# Interface mutations in a minibinder against pyridoxamine 5'-phosphate oxidase

The target was pyridoxamine 5'-phosphate oxidase.

Target sequence: MANSTIRQADILLRECTVMQVATLDIDTGFPNIVSLTPLKSHRSLKEILFYTDRDTTTIHNVLEKPVVAVYCFNELHHSSLLLRAKAVVLTAEEALPSFTENLNSFQKSLQYDRPVIIRCNPLTVKIRYNNDIEFSKLNEI

Starting binder sequence: SFDGLTPEQRFAFAMMMAEELFAAIGGKEDPDEFVALLKKKYSKFPFTPEHEDAVRAYVRQQQAQQ

This is the structural model for those sequences.
């Protein structure tokens, strides 16, 4: 089950162009959810790099509580993937050399004033596929 | 929310989704059928006729290179 679940989760993750990223606001107790696009070069069950702007609620929340949930739904297959991950905020230089060369055309078009990367390291995965729900713990780090 | 994107950003987003779908399923589909699949996968995105024309052109170009 775990090997099959992880293999299926990897397939589903590779098909996720846009992901919903949930963070916690510990001051209010409400979650925050935004749509983020991952860097194609770093979209795996071990590590996902999200591109965003430093001056956002998402970054504020991660700095205060470094955990996220990442969700993606595939309408073609009626399937979904949910990750729970540790998160850290990195400057582009801390995350990747030549960071801007790793952006796709959409990401470049966003022209963020203060670009940063959220590095997510998934701890657990849950998928729904073929009306089944499957869960697996993932290796840390 | 797509409402906060400029028309240029929405166009780039549409092309990003098309490129990702093309990489996933290949270029065997007729361009019109490819656009239909794209719109089904991303049913909440407000594709315009300009987006659809650009995606069809992209698919034809990729198919000619195969």

Every structure here was computed rather than measured, and every binding outcome is a prediction drawn from scoring a modelled interface.

## Helix 1 and the preceding loop

Trial 1 made the mutation E20->W in helix 1, where the binder's glutamate lay against target T17 and formed a salt bridge with target R43. Predicted affinity decreased, and the starting design was kept. The variant could not be placed reliably on the target, possibly because a bulky, neutral indole cannot replace the charge pair.

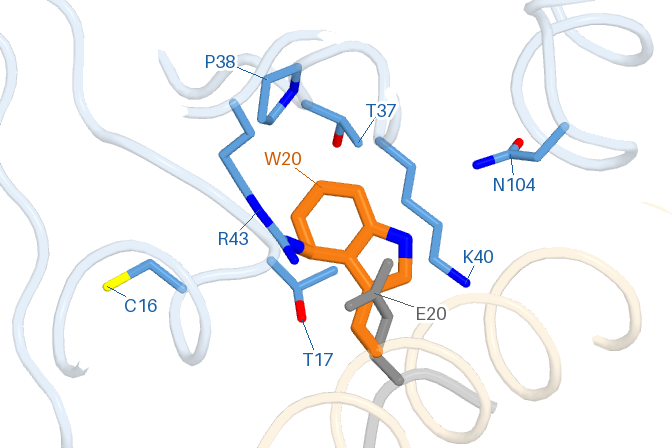
E20->W is shown with the old side chain in gray, the new one in orange and target residues, including T17 and R43, in blue. Dashes in these pictures mark polar contacts in a single prediction; the text counts only contacts that most of the models share.

Trial 2 tested F13->I, replacing a helix 1 ring that rested on target V18 and F106. The variant was inferior to the start by the score. Its binding geometry was uncertain, but a shorter, branched side chain probably covers this hydrophobic patch less fully.

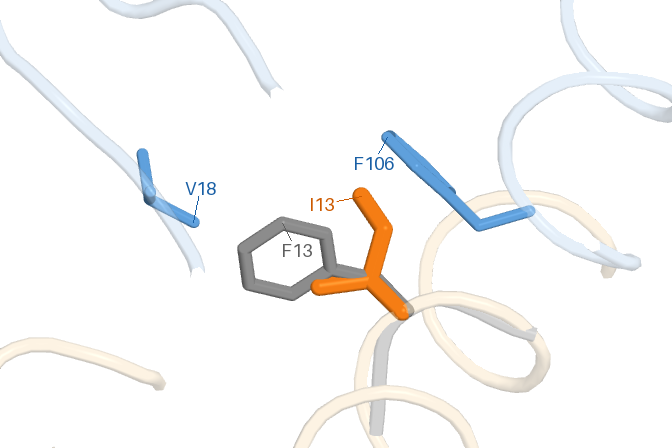
F13->I is overlaid on the earlier design's pose beside target V18 and F106.

In trial 3, L5->V shortened a binder loop residue that touched target F106. The predicted effect was negative. No dependable model of the complex emerged, though valine, being one carbon shorter, may have fallen short of the ring.

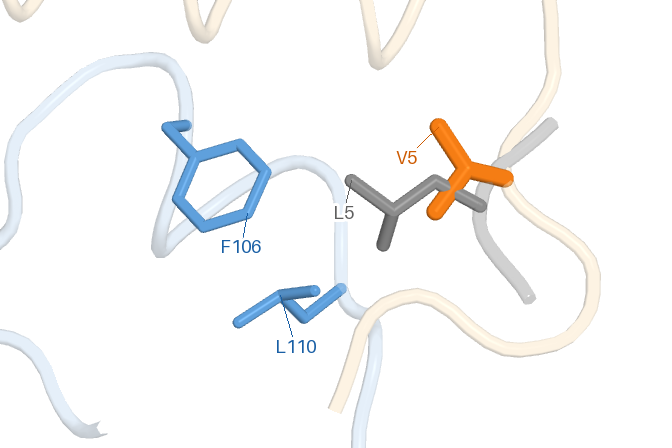
L5->V is shown with target F106 and L110.

Trial 4 introduced Q9->E in helix 1, where the glutamine contacted target S109 and hydrogen-bonded to its backbone. The variant was predicted to bind more weakly than the start, and its contacts could not be assigned. Glutamate has a similar shape but adds a charge and lacks the amide's hydrogen-bond donor, either of which could have mattered.

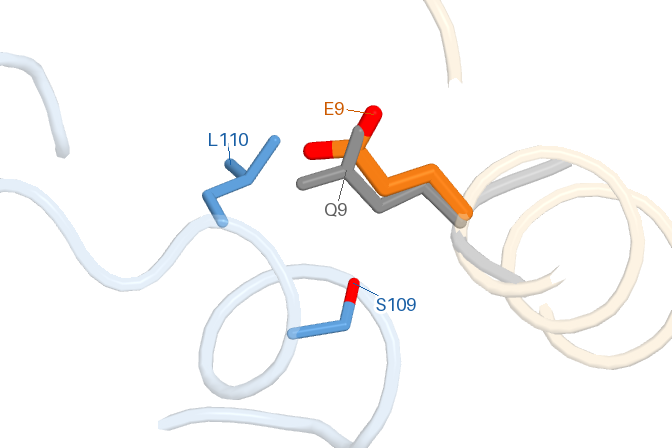
Q9->E is superimposed on the earlier design's pose near target S109 and L110.

## Polar positions on helices 1 and 2

Trial 5 made K41->T in helix 2. The binder's lysine had hydrogen-bonded to the backbone of target E15 and leaned on target L76. Predicted affinity decreased relative to the start. The model gave no trustworthy placement, but threonine plausibly lacked the length to reach this part of the target.

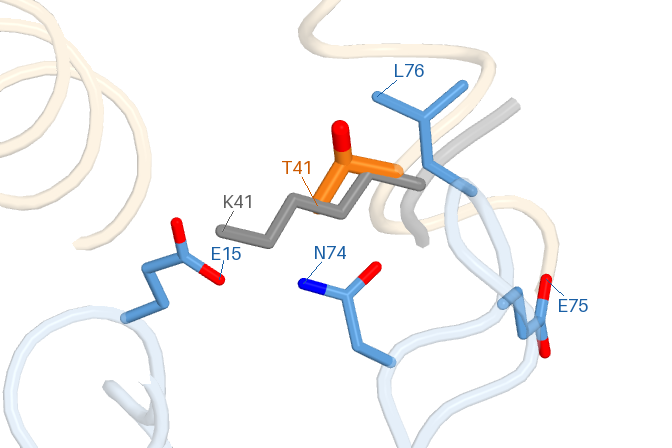
K41->T is shown with target E15, N74, E75 and L76.

Trial 6 applied Q9->V to the binder glutamine that met target S109. This variant was inferior to the start by the score. Its position on the target was unresolved, so the loss of glutamine's reach and polar tip is only a possible explanation.

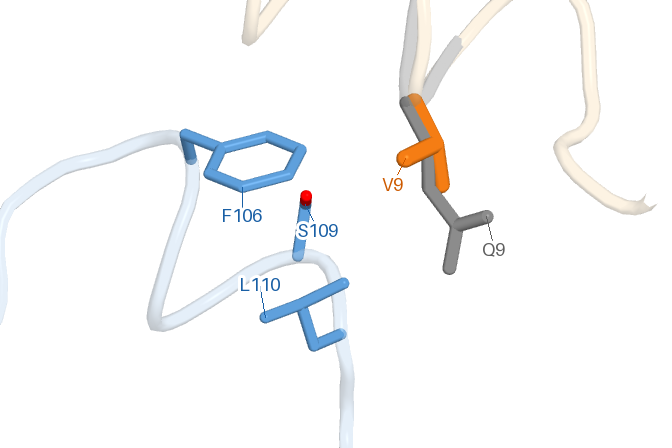
Q9->V is laid over the earlier design's pose with target F106, S109 and L110.

In trial 7, E20->K reversed the charge of the binder residue that touched target T17 and paired with target R43. The predicted effect was negative, leaving the start as the best design so far. No reliable contacts were obtained, although a lysine would be expected to repel the nearby arginine.

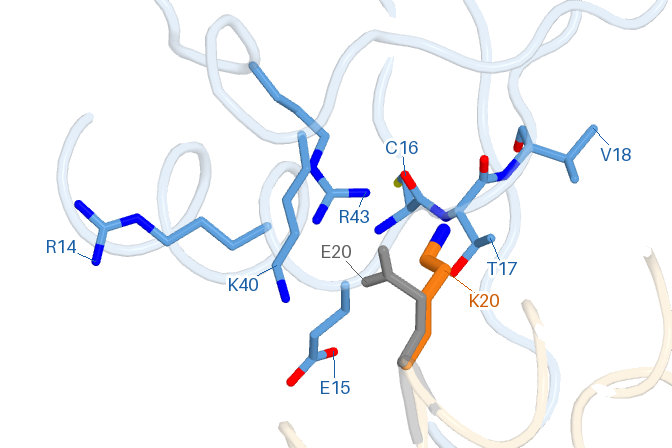
E20->K is overlaid on the earlier design's pose among target residues including R14, T17, K40 and R43.

## Helix 1 around target T17

Trial 8 tested M16->Y at a helix 1 position in contact with target T17, T37, N104 and F106. The variant was predicted to bind more tightly and became the best design so far. Tyrosine kept those contacts and added a hydrogen bond to the backbone of target T17. It probably suited the site because its ring could fill the space while its hydroxyl satisfied a main-chain polar group.

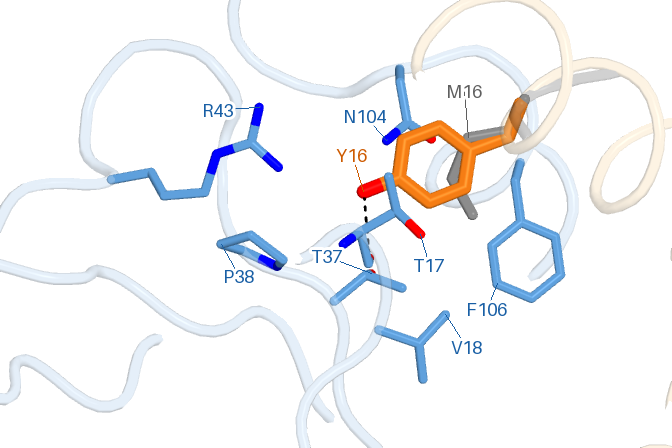
M16->Y is shown with target residues including T17, T37, N104 and F106.

Trial 9 added E20->L to the Y16 design, replacing the glutamate that met target T17 and R43. Predicted affinity decreased. Leucine still touched target T17, but the salt bridge was gone, binder Q9 lost its contacts with target S109, and binder A12 parted from target F106. New hydrogen bonds, from binder Y16 to target R43 and from binder E19 to target S105, apparently did not compensate.

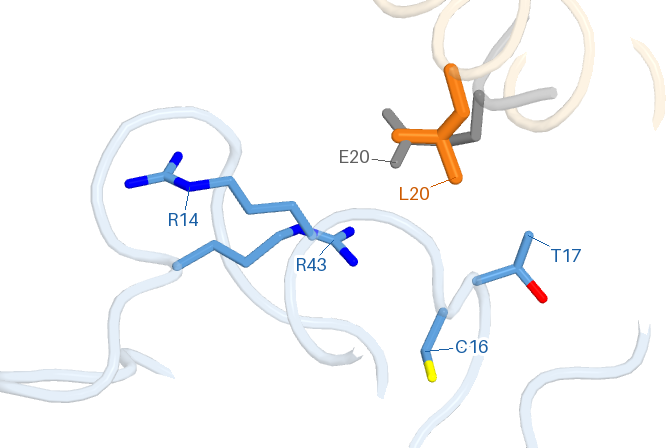
E20->L is shown with target R14, C16, T17 and R43.

Trial 10 combined E20->H/L21->E in helix 1. The glutamate had engaged target T17 and R43, whereas the leucine only grazed target L76. The pair was inferior to the Y16 design by the score, and the complex could not be modelled with confidence. Loss of the charge pair would fit the other results at binder position 20, but the two mutations' effects could not be separated.

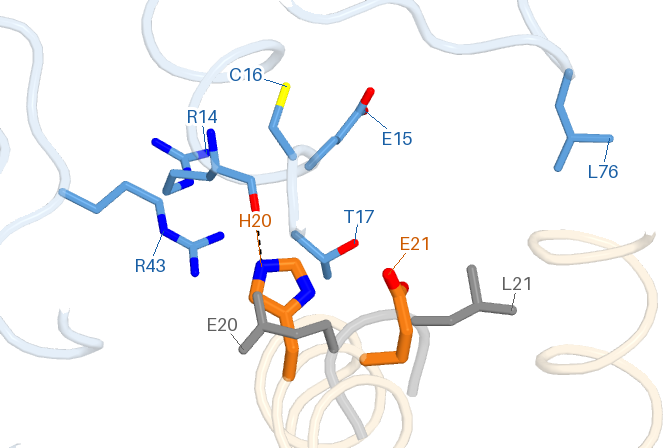
E20->H/L21->E is shown with target residues including T17, R43 and L76.

Trial 11 made M17->L/A23->D at two helix 1 positions that had no consistent contact with the target. Predicted affinity increased, and both mutations were carried forward with Y16. Binder L17 brushed target T17 and V18, while binder D23 formed a salt bridge with target K40. The added charge pair, the light hydrophobic contact or both may have contributed.

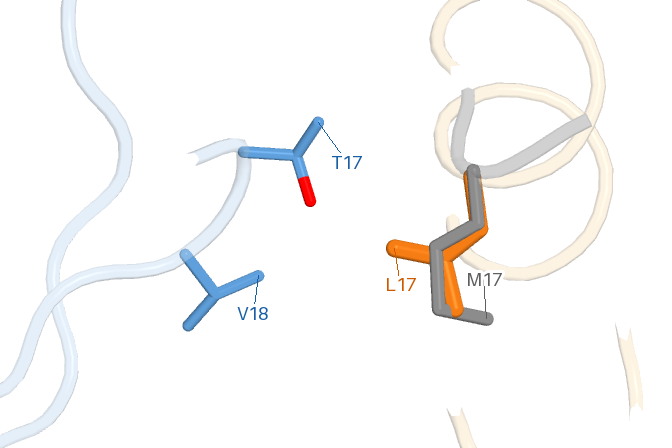
M17->L is shown beside target T17 and V18.

## The loop after helix 2

In trial 12, S43->H replaced a binder loop serine that hydrogen-bonded to target E75 through both its backbone and its side chain. The variant was predicted to bind more weakly than the best design so far. Histidine kept a side-chain bond to target E75, but the backbone bond disappeared, as did the bond from binder K41 to the backbone of target E15. The larger residue may have nudged the loop and the adjoining helix out of position.

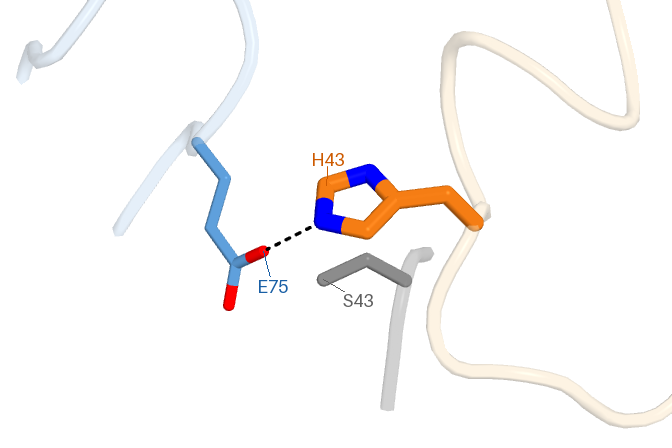
S43->H is shown with target E75.

## Helix 1 opposite target F106 and K40

Trial 13 tested F13->Y, adding a hydroxyl to the binder ring that lay on target V18 and F106. The predicted effect was negative. Tyrosine touched the same residues, so the contacts did not explain the result, although a hydroxyl may be costly to bury in a nonpolar site.

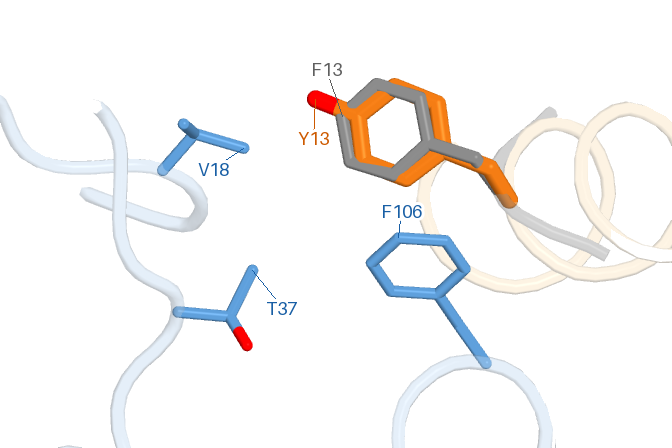
F13->Y is shown with target V18, T37 and F106.

Trial 14 repeated F13->I, now in the design carrying Y16, L17 and D23, where the ring still met target V18 and F106. Predicted affinity decreased sharply, and no credible bound arrangement was found. Taken with the tyrosine result, this suggested that the patch prefers a flat, wholly nonpolar ring.

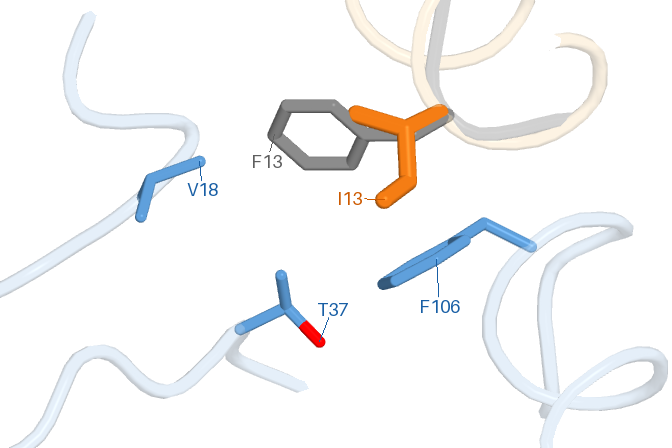
F13->I is superimposed on the earlier design's pose with target V18, T37 and F106.

Trial 15 introduced D23->Q at the binder aspartate paired with target K40. Predicted affinity was essentially unchanged, and D23 was retained. Glutamine made a hydrogen bond to the same lysine in place of the salt bridge. Either a neutral polar partner was sufficient, or this position contributed little to the gain in trial 11.

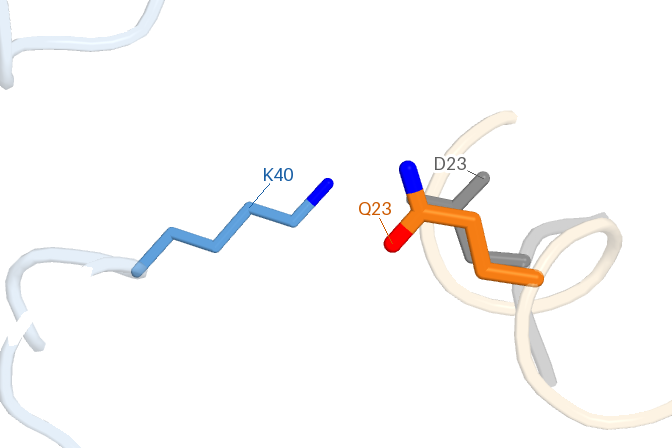
D23->Q is shown with target K40.

In trial 16, A12->D replaced a helix 1 alanine that sat against target F106. The variant was inferior by the score to the best design so far. Aspartate maintained that contact, so no lost interaction accounted for the outcome. A larger, charged group was probably harder to accommodate beside the aromatic ring.

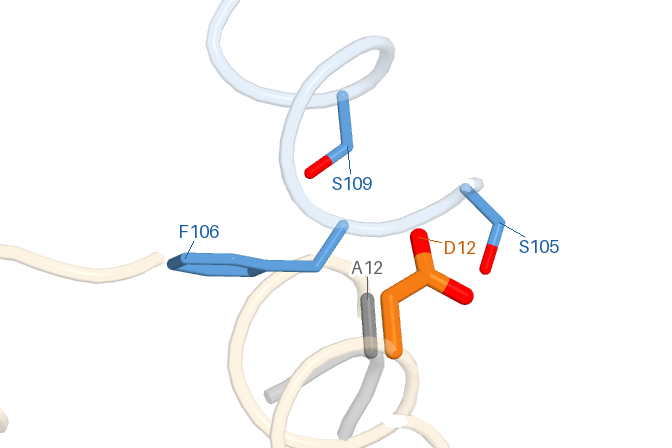
A12->D is shown with target S105, F106 and S109.

Trial 17 made A12->G, removing the binder methyl group that touched target F106. The variant was predicted to bind far more tightly, and the mutation was kept. Binder G12 formed a backbone-to-backbone hydrogen bond with target F106, binder Q9 gained contact with target L110, and binder E19 hydrogen-bonded to the side chain and backbone of target S105. Meanwhile, binder Q9 and K41 lost their bonds to the backbones of target S109 and E15, respectively, and binder K40 left target L76. Glycine usually destabilizes a helix, but here it probably allowed a closer approach that outweighed those costs.

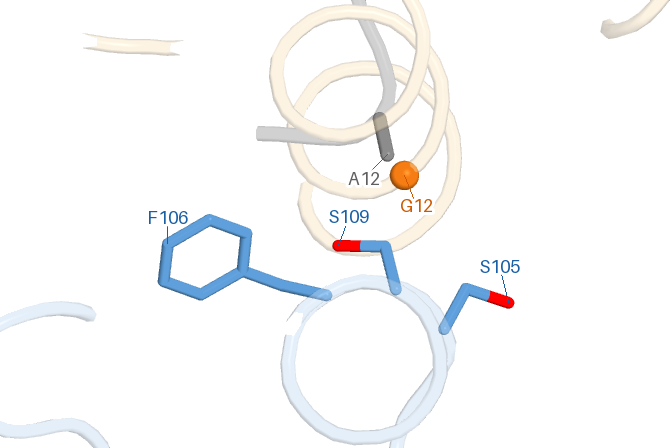
A12->G is shown with target S105, F106 and S109.

## The whole interface

The best design overall carried A12->G/M16->Y/M17->L/A23->D. It was far superior to the start by the score, and its interface was modelled with confidence.

Final binder sequence: SFDGLTPEQRFGFAMYLAEELFDAIGGKEDPDEFVALLKKKYSKFPFTPEHEDAVRAYVRQQQAQQ

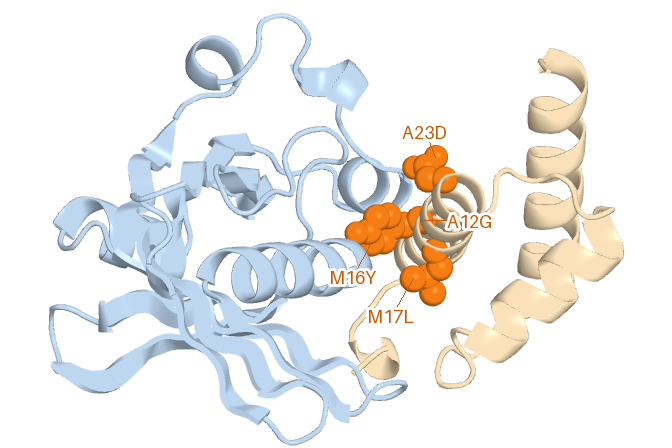
The final complex is shown with the target in pale blue, the binder in pale orange and the side chains that differ from the start as orange spheres.

The predictions favored an interface carried mainly by helix 1, with glycine at binder position 12 against the backbone of target F106, phenylalanine at 13 over target V18 and F106, and tyrosine at 16 combining packing with a hydrogen bond to target T17. They also favored glutamate at binder position 20, opposite target R43, over every replacement tried. Binder L17 and D23 were favorable as a pair, and glutamine served about equally well at 23.

At the edges, the predictions preferred binder L5, Q9 and K41 to the substitutes tested, and serine to histidine at 43. In the final model, binder K41 and K44 formed salt bridges with target E15 and E75, respectively, and binder Y42 rested on target T17. The changes to avoid, according to the predictions, were short branched side chains at binder positions 5, 9, 13 and 41, a negative charge at 9 or 12, a hydroxyl on the ring at 13, and loss of the acid at 20.